The target is a bacterial protein annotated as containing an RNA polymerase sigma-70 region 4 domain. Its binding site is a largely helical surface that mixes hydrophobic side chains with polar and charged ones.

Target sequence: MNLFDLLKGYKQIQFDNQLLEWKIAKDILELDRRDVREDISELFEGLLPIPTDEELRDRIESLSKELKYNIEMINKTNQILNIFDEKDQNILKMRYIEGKTNSQIAHAMGYSHTTIRIRITILMEFVNLIDKYNNLNI

Starting design, a 75-residue minibinder: MKKEIKDEKSAIQSKFRILLFIMQAVDNDDDDLAEIALENARDPKDRESLEKIAEKYEKQNGPSSVFKNIEKFLQ

Computed backbone of the complex, before any changes:
């Protein structure tokens, strides 16, 4: 996933992380509930497709790995944004997170359309060069 | 192979300096200079001339905080 895709998906990834945290918490609570009520669970074993304790632990591990990956992507996106000053960060957020046109950004910030067009071009070239440079460090 | 990677990193660093120059020109309301420099930065034969101009412009207008942030990020 390149840096432009990270910016475009930023809000969705944050929302997905809230859902992942909720799902993980729910599965942990279910495991804790089963420890207290082990005798009841034995009576219903085999009647319903209920996940085993091991299936719940595997699911928690898988969801936790996905959550960790998504947090690393958010942190990487924020690190790239923090290279630029607050004005430029806002331009990038308006363009790629909020999906505004160059005209809408120019109007919102009180700049000419030409100034915003040039500024966005420069910022995108920076992002592309940062990606190239990082790939050379592998 | 090691030389090729070093040459490519140096070319990227040169492009960073040129982009910083263009960003400073936009900050000083010189959109025409910024547009011309942006078009010329895409041509490798013009890049060395632009880097020298960008270095001179930086000395006159002070170092860019963005350049320091890029160096820190790339470490």
């Amino acid at each position: 996933m390149n840096l432009f895709d990270l910016l475009k998906g930023y809000k969705q990834i944050q929302f997905d992380n809230q859902l992942l945290e909720w799902k993980i918490a729910k599965d942990i609570l279910e495991l804790d509930r089963r420890d207290v009520r082990e005798d009841i669970s034995e009576l219903f074993e085999g009647l319903l497709p209920i996940p085993t304790d091991e299936e719940l632990r595997d699911r928690i591990e898988s969801l936790s790995k996905e959550l960790k990956y998504n947090i690393e992507m958010i942190n990487k996106t924020n690190q790239i944004l923090n290279i630029f000053d607050e004005k430029d960060q806002n331009i990038l957020k308006m363009r790629y997170i909020e999906g505004k046109t160059n005209s809408q950004i120019a109007h919102a910030m009180g700049y000419s359309h030409t100034t915003i067009r040039i500024r966005i071009t420069i910022l995108m070239e920076f992002v592309n060069l940062i990606d190239k440079y990082n790939n050379l460090n592998i | 192979m090691k030389k090729e990677i070093k040459d490519e990193k140096s070319a990227i660093q040169s492009k960073f300096r040129i982009l910083l120059f263009i960003m400073q020109a936009v900050d000083n309301d010189d959109d025409d200079l910024a547009e011309i420099a942006l078009e010329n930065a895409r041509d490798p034969k013009d890049r060395e001339s632009l880097e020298k101009i960008a270095e001179k412009y930086e000395k006159q207008n002070g170092p860019s905080s963005v350049f320091k942030n890029i160096e820190k990020f790339l470490q």

All structures and binding effects described here come from computation, and none from experiment. Each round mutates the running best, initially the starting design, and is compared with it. Residues mentioned with numbers up to 75 are the binder's, and those with higher numbers are the target's.

## Round 1

In the binder's first helix, L19 rests against the target's E125 and F126. What happens with L to I at position 19?

Predicted binding is reduced, and no reliable complex emerges. Isoleucine is equally hydrophobic but branches nearer the backbone, so shape probably matters here.

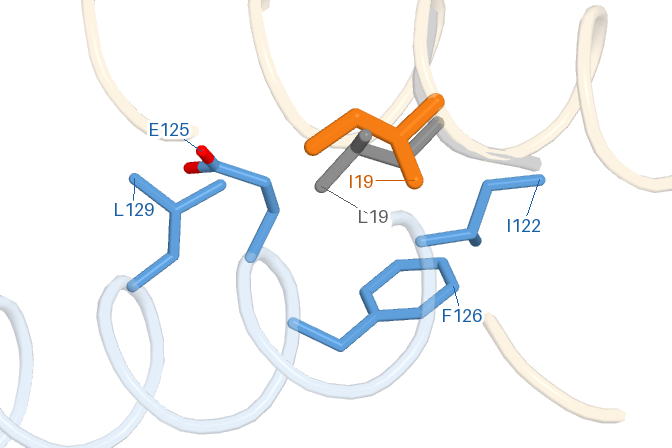
L to I at position 19 near I122, E125 and F126, with the old side chain gray, the new one orange and target residues blue. Throughout, dashed lines are the polar contacts of just the one model drawn; the discussion ignores those that don't recur across predictions.

## Round 2

E8 lies against L136, while A34, in the second helix, grazes I118. How do E to D at position 8 and A to L at position 34 fare together?

The pair is predicted to be deleterious. The binding arrangement becomes uncertain, and neither mutation can be singled out.

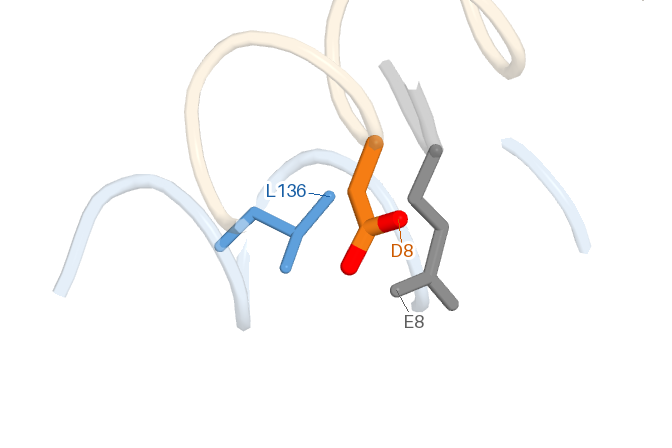
E to D at position 8, beside L136.

## Round 3

I5 just reaches L136, and D31, in the second helix, contacts T114 and I118 and hydrogen-bonds to T115. What about I to L at position 5 with D to E at position 31?

Predicted binding is unchanged. L5 settles against L136, and E31 adds a hydrogen bond to S112 but leaves I118. Binder Q13 loses Y133, so gains and losses may cancel.

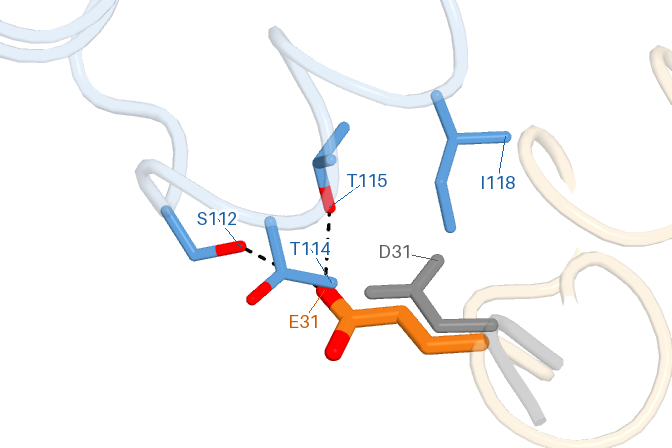
D to E at position 31, with S112, T114, T115 and I118.

## Round 4

F16 covers F126, L129 and I130, whereas R42 only brushes T121. What follows from F to L at position 16 plus R to K at position 42?

The combination is predicted to be neutral. L16 gives up I130, and K42 makes no lasting contact. Leucine plausibly preserves enough hydrophobic cover on F126 and L129.

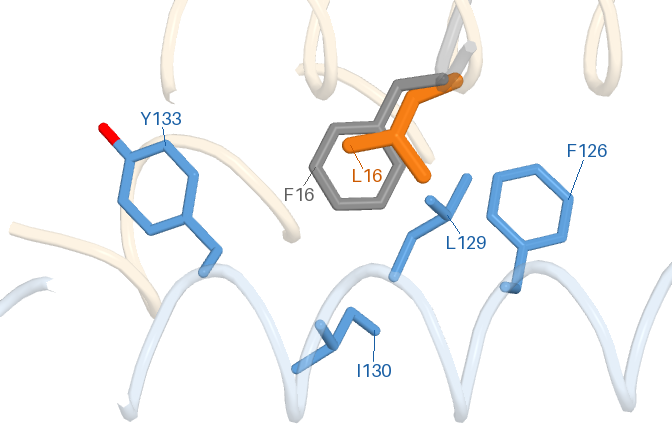
F to L at position 16, facing F126, L129 and I130.

## Round 5

K9 lies along Y133 and L136 and hydrogen-bonds to N137. What does K to L at position 9 do?

It reduces predicted binding, leaving no trustworthy pose. Lysine may suit this spot because it offers both a carbon chain for packing and a polar tip, which leucine lacks.

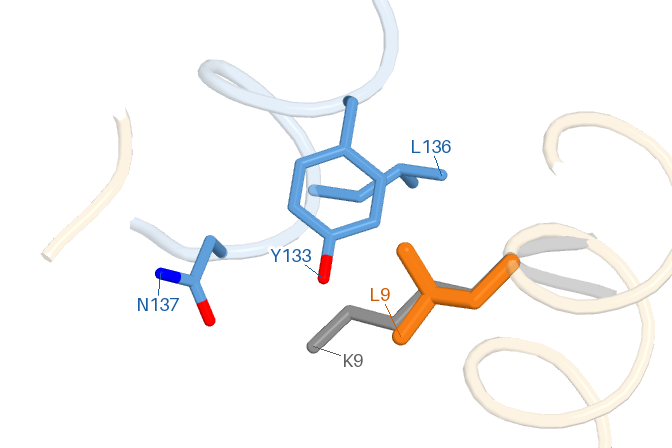
K to L at position 9, near Y133, L136 and N137.

## Round 6

In the fourth helix, F73 contacts Q79, I80, I83 and I130. Where does F to I at position 73 lead?

Predicted binding stays about level. Of those partners, I73 retains only I83, suggesting that the ring's broad reach contributes little.

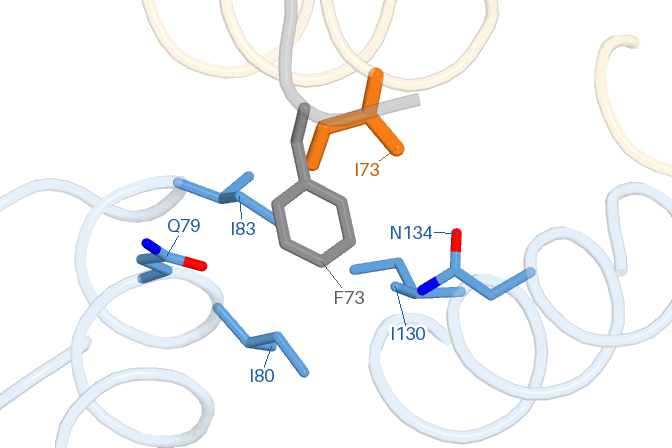
F to I at position 73, with Q79, I80, I83 and I130.

## Round 7

E35, in the second helix, forms a salt bridge with R117. What is the effect of E to F at position 35?

It is predicted to be neutral. The bridge disappears and F35 merely skims I118. Surface charge pairs often add little, because water competes for both partners, and that may apply here.

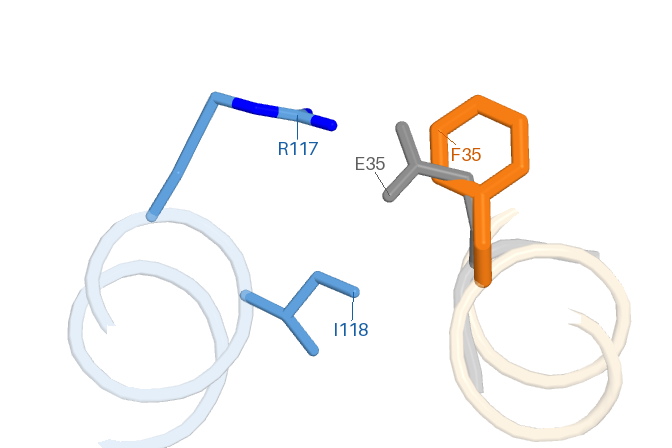
E to F at position 35, near R117 and I118.

## Round 8

K9 engages Y133, L136 and N137, and L74 meets Y133 from the fourth helix. What comes of K to I at position 9 with L to A at position 74?

Predicted binding is reduced, with no dependable pose. This fits a need for lysine's polar tip, though shortening L74 could also be responsible.

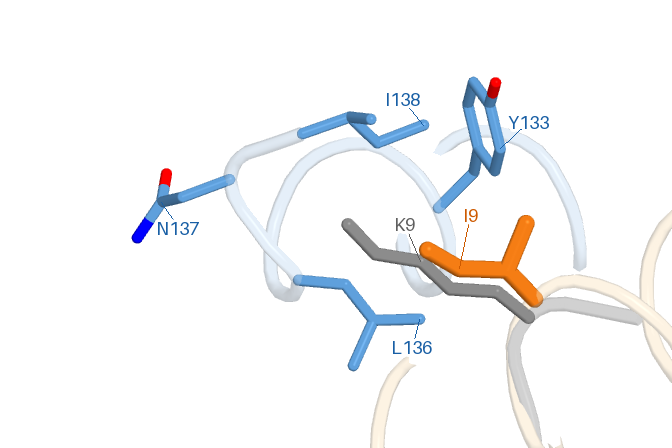
K to I at position 9, beside Y133, L136 and N137.

## Round 9

E8 leans on L136. How does the design respond to E to F at position 8?

The mutation is predicted to be deleterious, and the binder's placement becomes doubtful. The target's K132 is nearby, so losing the negative charge may matter, as may the ring's bulk.

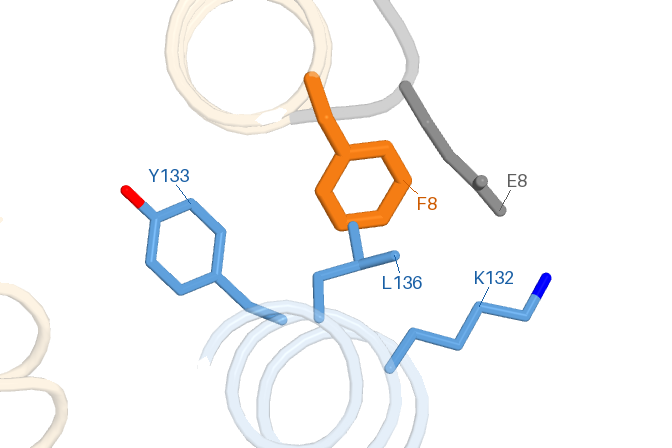
E to F at position 8, laid onto the earlier design's pose, with K132, Y133 and L136.

## Round 10

I70, in the fourth helix, sits against I83 and F126. What about I to L at position 70?

Predicted binding is improved, making this the running best. L70 keeps both partners and also reaches I130, probably fitting this hydrophobic patch more snugly. Some contacts lapse elsewhere, including the hydrogen bond from binder Q13 to Y133.

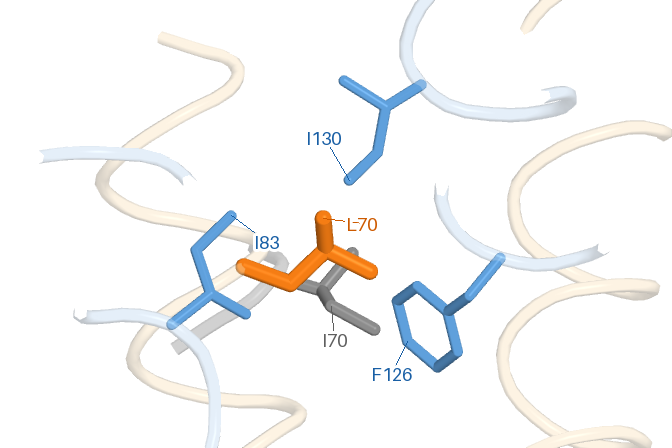
I to L at position 70, with I83, F126 and I130.

## Round 11

In the running best, E8 touches L136 and forms a salt bridge with K132, while L70 contacts I83, F126 and I130. What happens with E to D at position 8 and L to M at position 70?

Together they reduce predicted binding. The shorter D8 keeps L136 but loses the bridge, and M70 only grazes I83 and I130. Either loss could account for the decline.

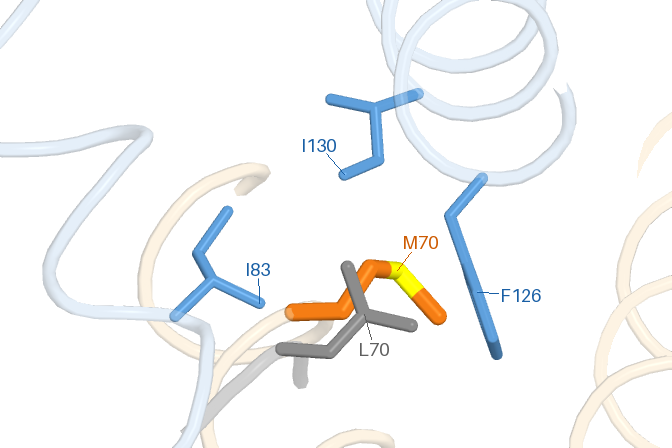
L to M at position 70, near I83, F126 and I130.

## Round 12

E8 pairs with K132 and touches L136, and Q13 rests on Y133. How does E to F at position 8 fare alongside Q to N at position 13?

Predicted binding is sharply reduced. F8 still meets L136 but cannot form the bridge, N13 has no stable partner, and binder I12 loses L129 and K132. This stretch of helix seems to loosen, though each mutation's share is unclear.

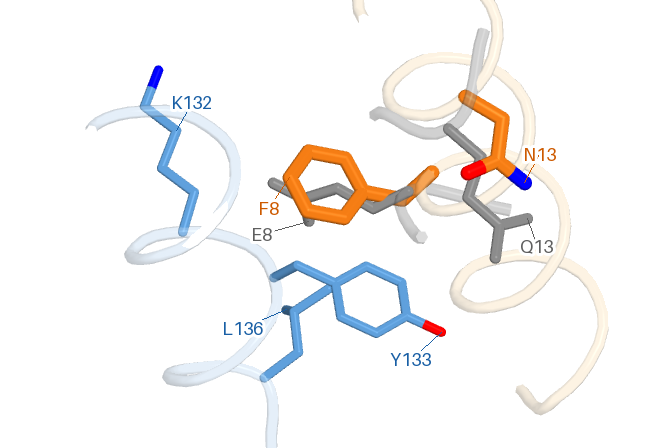
E to F at position 8 and Q to N at position 13, with K132, Y133 and L136.

## Round 13

A41, in the second helix, makes no consistent contact with the target. What does A to F at position 41 do?

It is predicted to be beneficial and joins L70 in the running best. F41 lies against E125, probably spanning a gap that alanine is too small to cross.

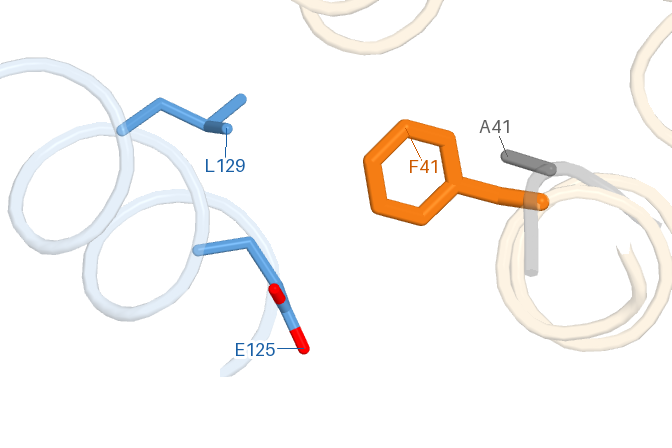
A to F at position 41, beside E125 and L129.

## Round 14

Q13 now only brushes Y133, while D31 contacts T115 and I118 and hydrogen-bonds to T115. What follows from Q to Y at position 13 with D to L at position 31?

Predicted binding is improved, and both mutations are carried forward. Y13 packs against Y133, and L31 trades the hydrogen bond for nonpolar contact across T114, T115 and I118. Better packing is a likely reason, but the credit cannot be divided.

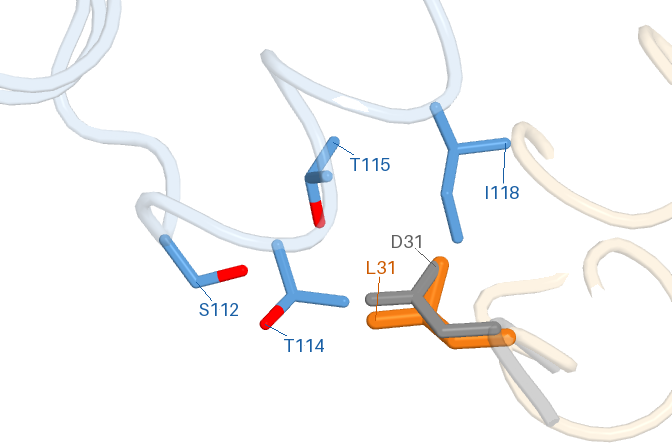
D to L at position 31, with T114, T115 and I118.

## Round 15

I5 grazes L136, and Y13 lies on Y133. What about I to V at position 5 plus Y to K at position 13?

The pair is predicted to be neutral. V5 stays at the fringe of L136, and K13 still meets Y133, perhaps with its carbon chain standing in for the ring.

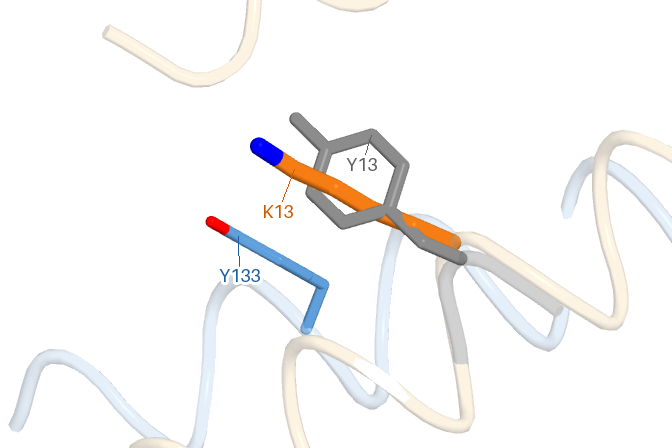
Y to K at position 13, next to Y133.

## Round 16

The running best still has Y13 against Y133. What does Y to K at position 13 do alone?

Predicted binding is unchanged. K13 maintains the contact, and binder V66 picks up I83. An aromatic ring appears unnecessary at position 13.

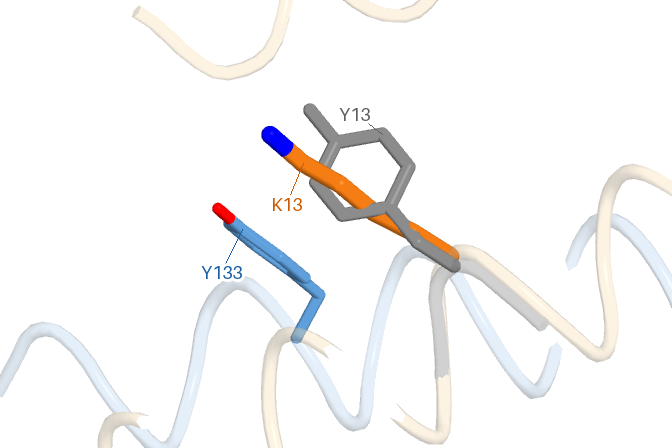
Y to K at position 13, facing Y133.

## Round 17

Y13 contacts Y133, and F73 touches Q79, I80 and I83. What comes of Y to M at position 13 with F to N at position 73?

The predicted effect is neutral. M13 holds on to Y133, while N73 loses I80, keeps I83 and hydrogen-bonds to Q79. Both positions seem to accept varied chemistry.

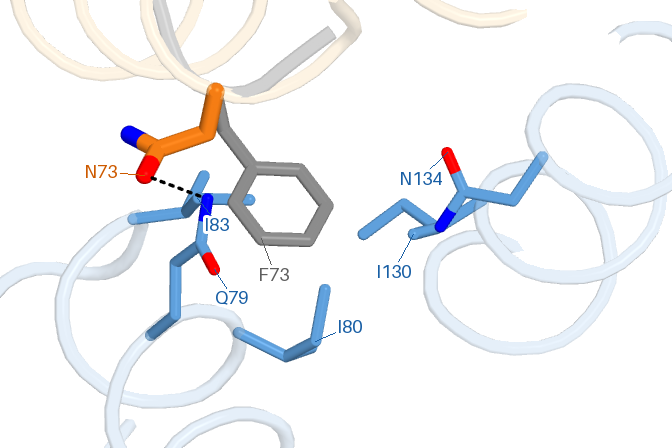
F to N at position 73, near Q79, I80 and I83.

## Round 18

F41 rests against E125. Where does F to H at position 41 lead?

It leaves predicted binding about the same. H41 hydrogen-bonds to E125, so reaching that residue may count for more than the kind of contact.

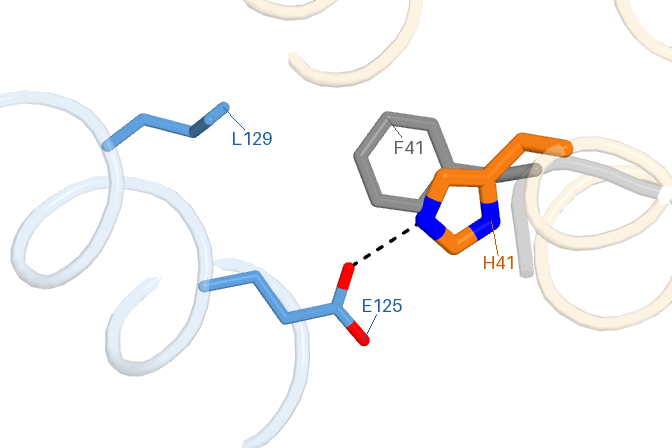
F to H at position 41, with E125 and L129.

## Round 19

L19 nestles among I122, E125 and F126. What is the effect of L to E at position 19?

The mutation is predicted to be strongly deleterious, and no credible complex results. It probably pushes a negative charge among hydrophobic residues and next to the like-charged E125.

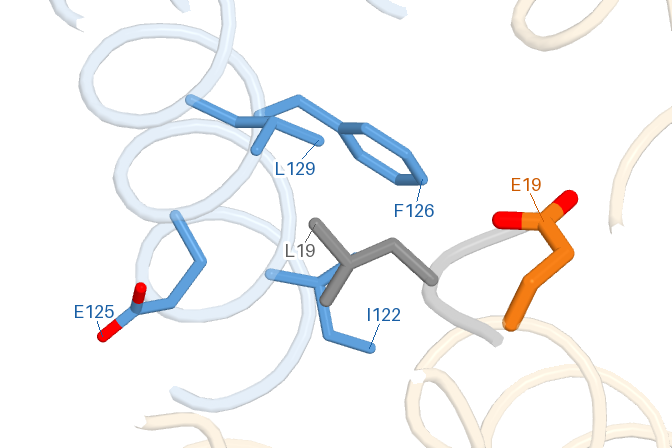
L to E at position 19, with I122, E125 and F126.

## What the target favors

The best design comes from round 14 and carries Y13, L31, F41 and L70. Its predicted binding is far better than the starting design's, and its interface is modelled with confidence.

Final sequence: MKKEIKDEKSAIYSKFRILLFIMQAVDNDDLDLAEIALENFRDPKDRESLEKIAEKYEKQNGPSSVFKNLEKFLQ

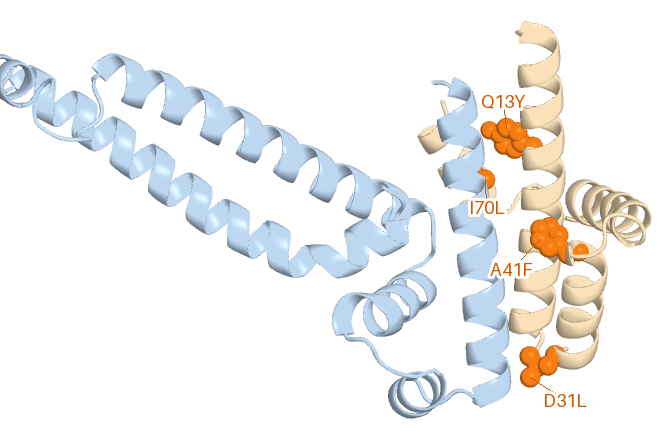
The whole final complex, with the target pale blue, the binder pale orange and side chains that differ from the start as orange spheres.

The predictions favor hydrophobic cover over the target's I83, I122, F126, L129 and I130, with leucine at binder positions 19 and 70 and phenylalanine or leucine at 16. Binder I12, L20, I22 and M23 add packing, and D27 pairs with K87 and R119, though these are untested.

Around that core, the models prefer E8 near K132, K9 reaching N137, and phenylalanine or histidine at 41 to meet E125. A long side chain at 13 suits Y133, and L31 suits the patch around I118, although these two improve predicted binding in a joint test only. Positions 5, 35 and 73 appear permissive.

The predictions argue against isoleucine or glutamate at 19, against shortening E8 or making it aromatic, and against replacing K9 with a purely hydrophobic side chain.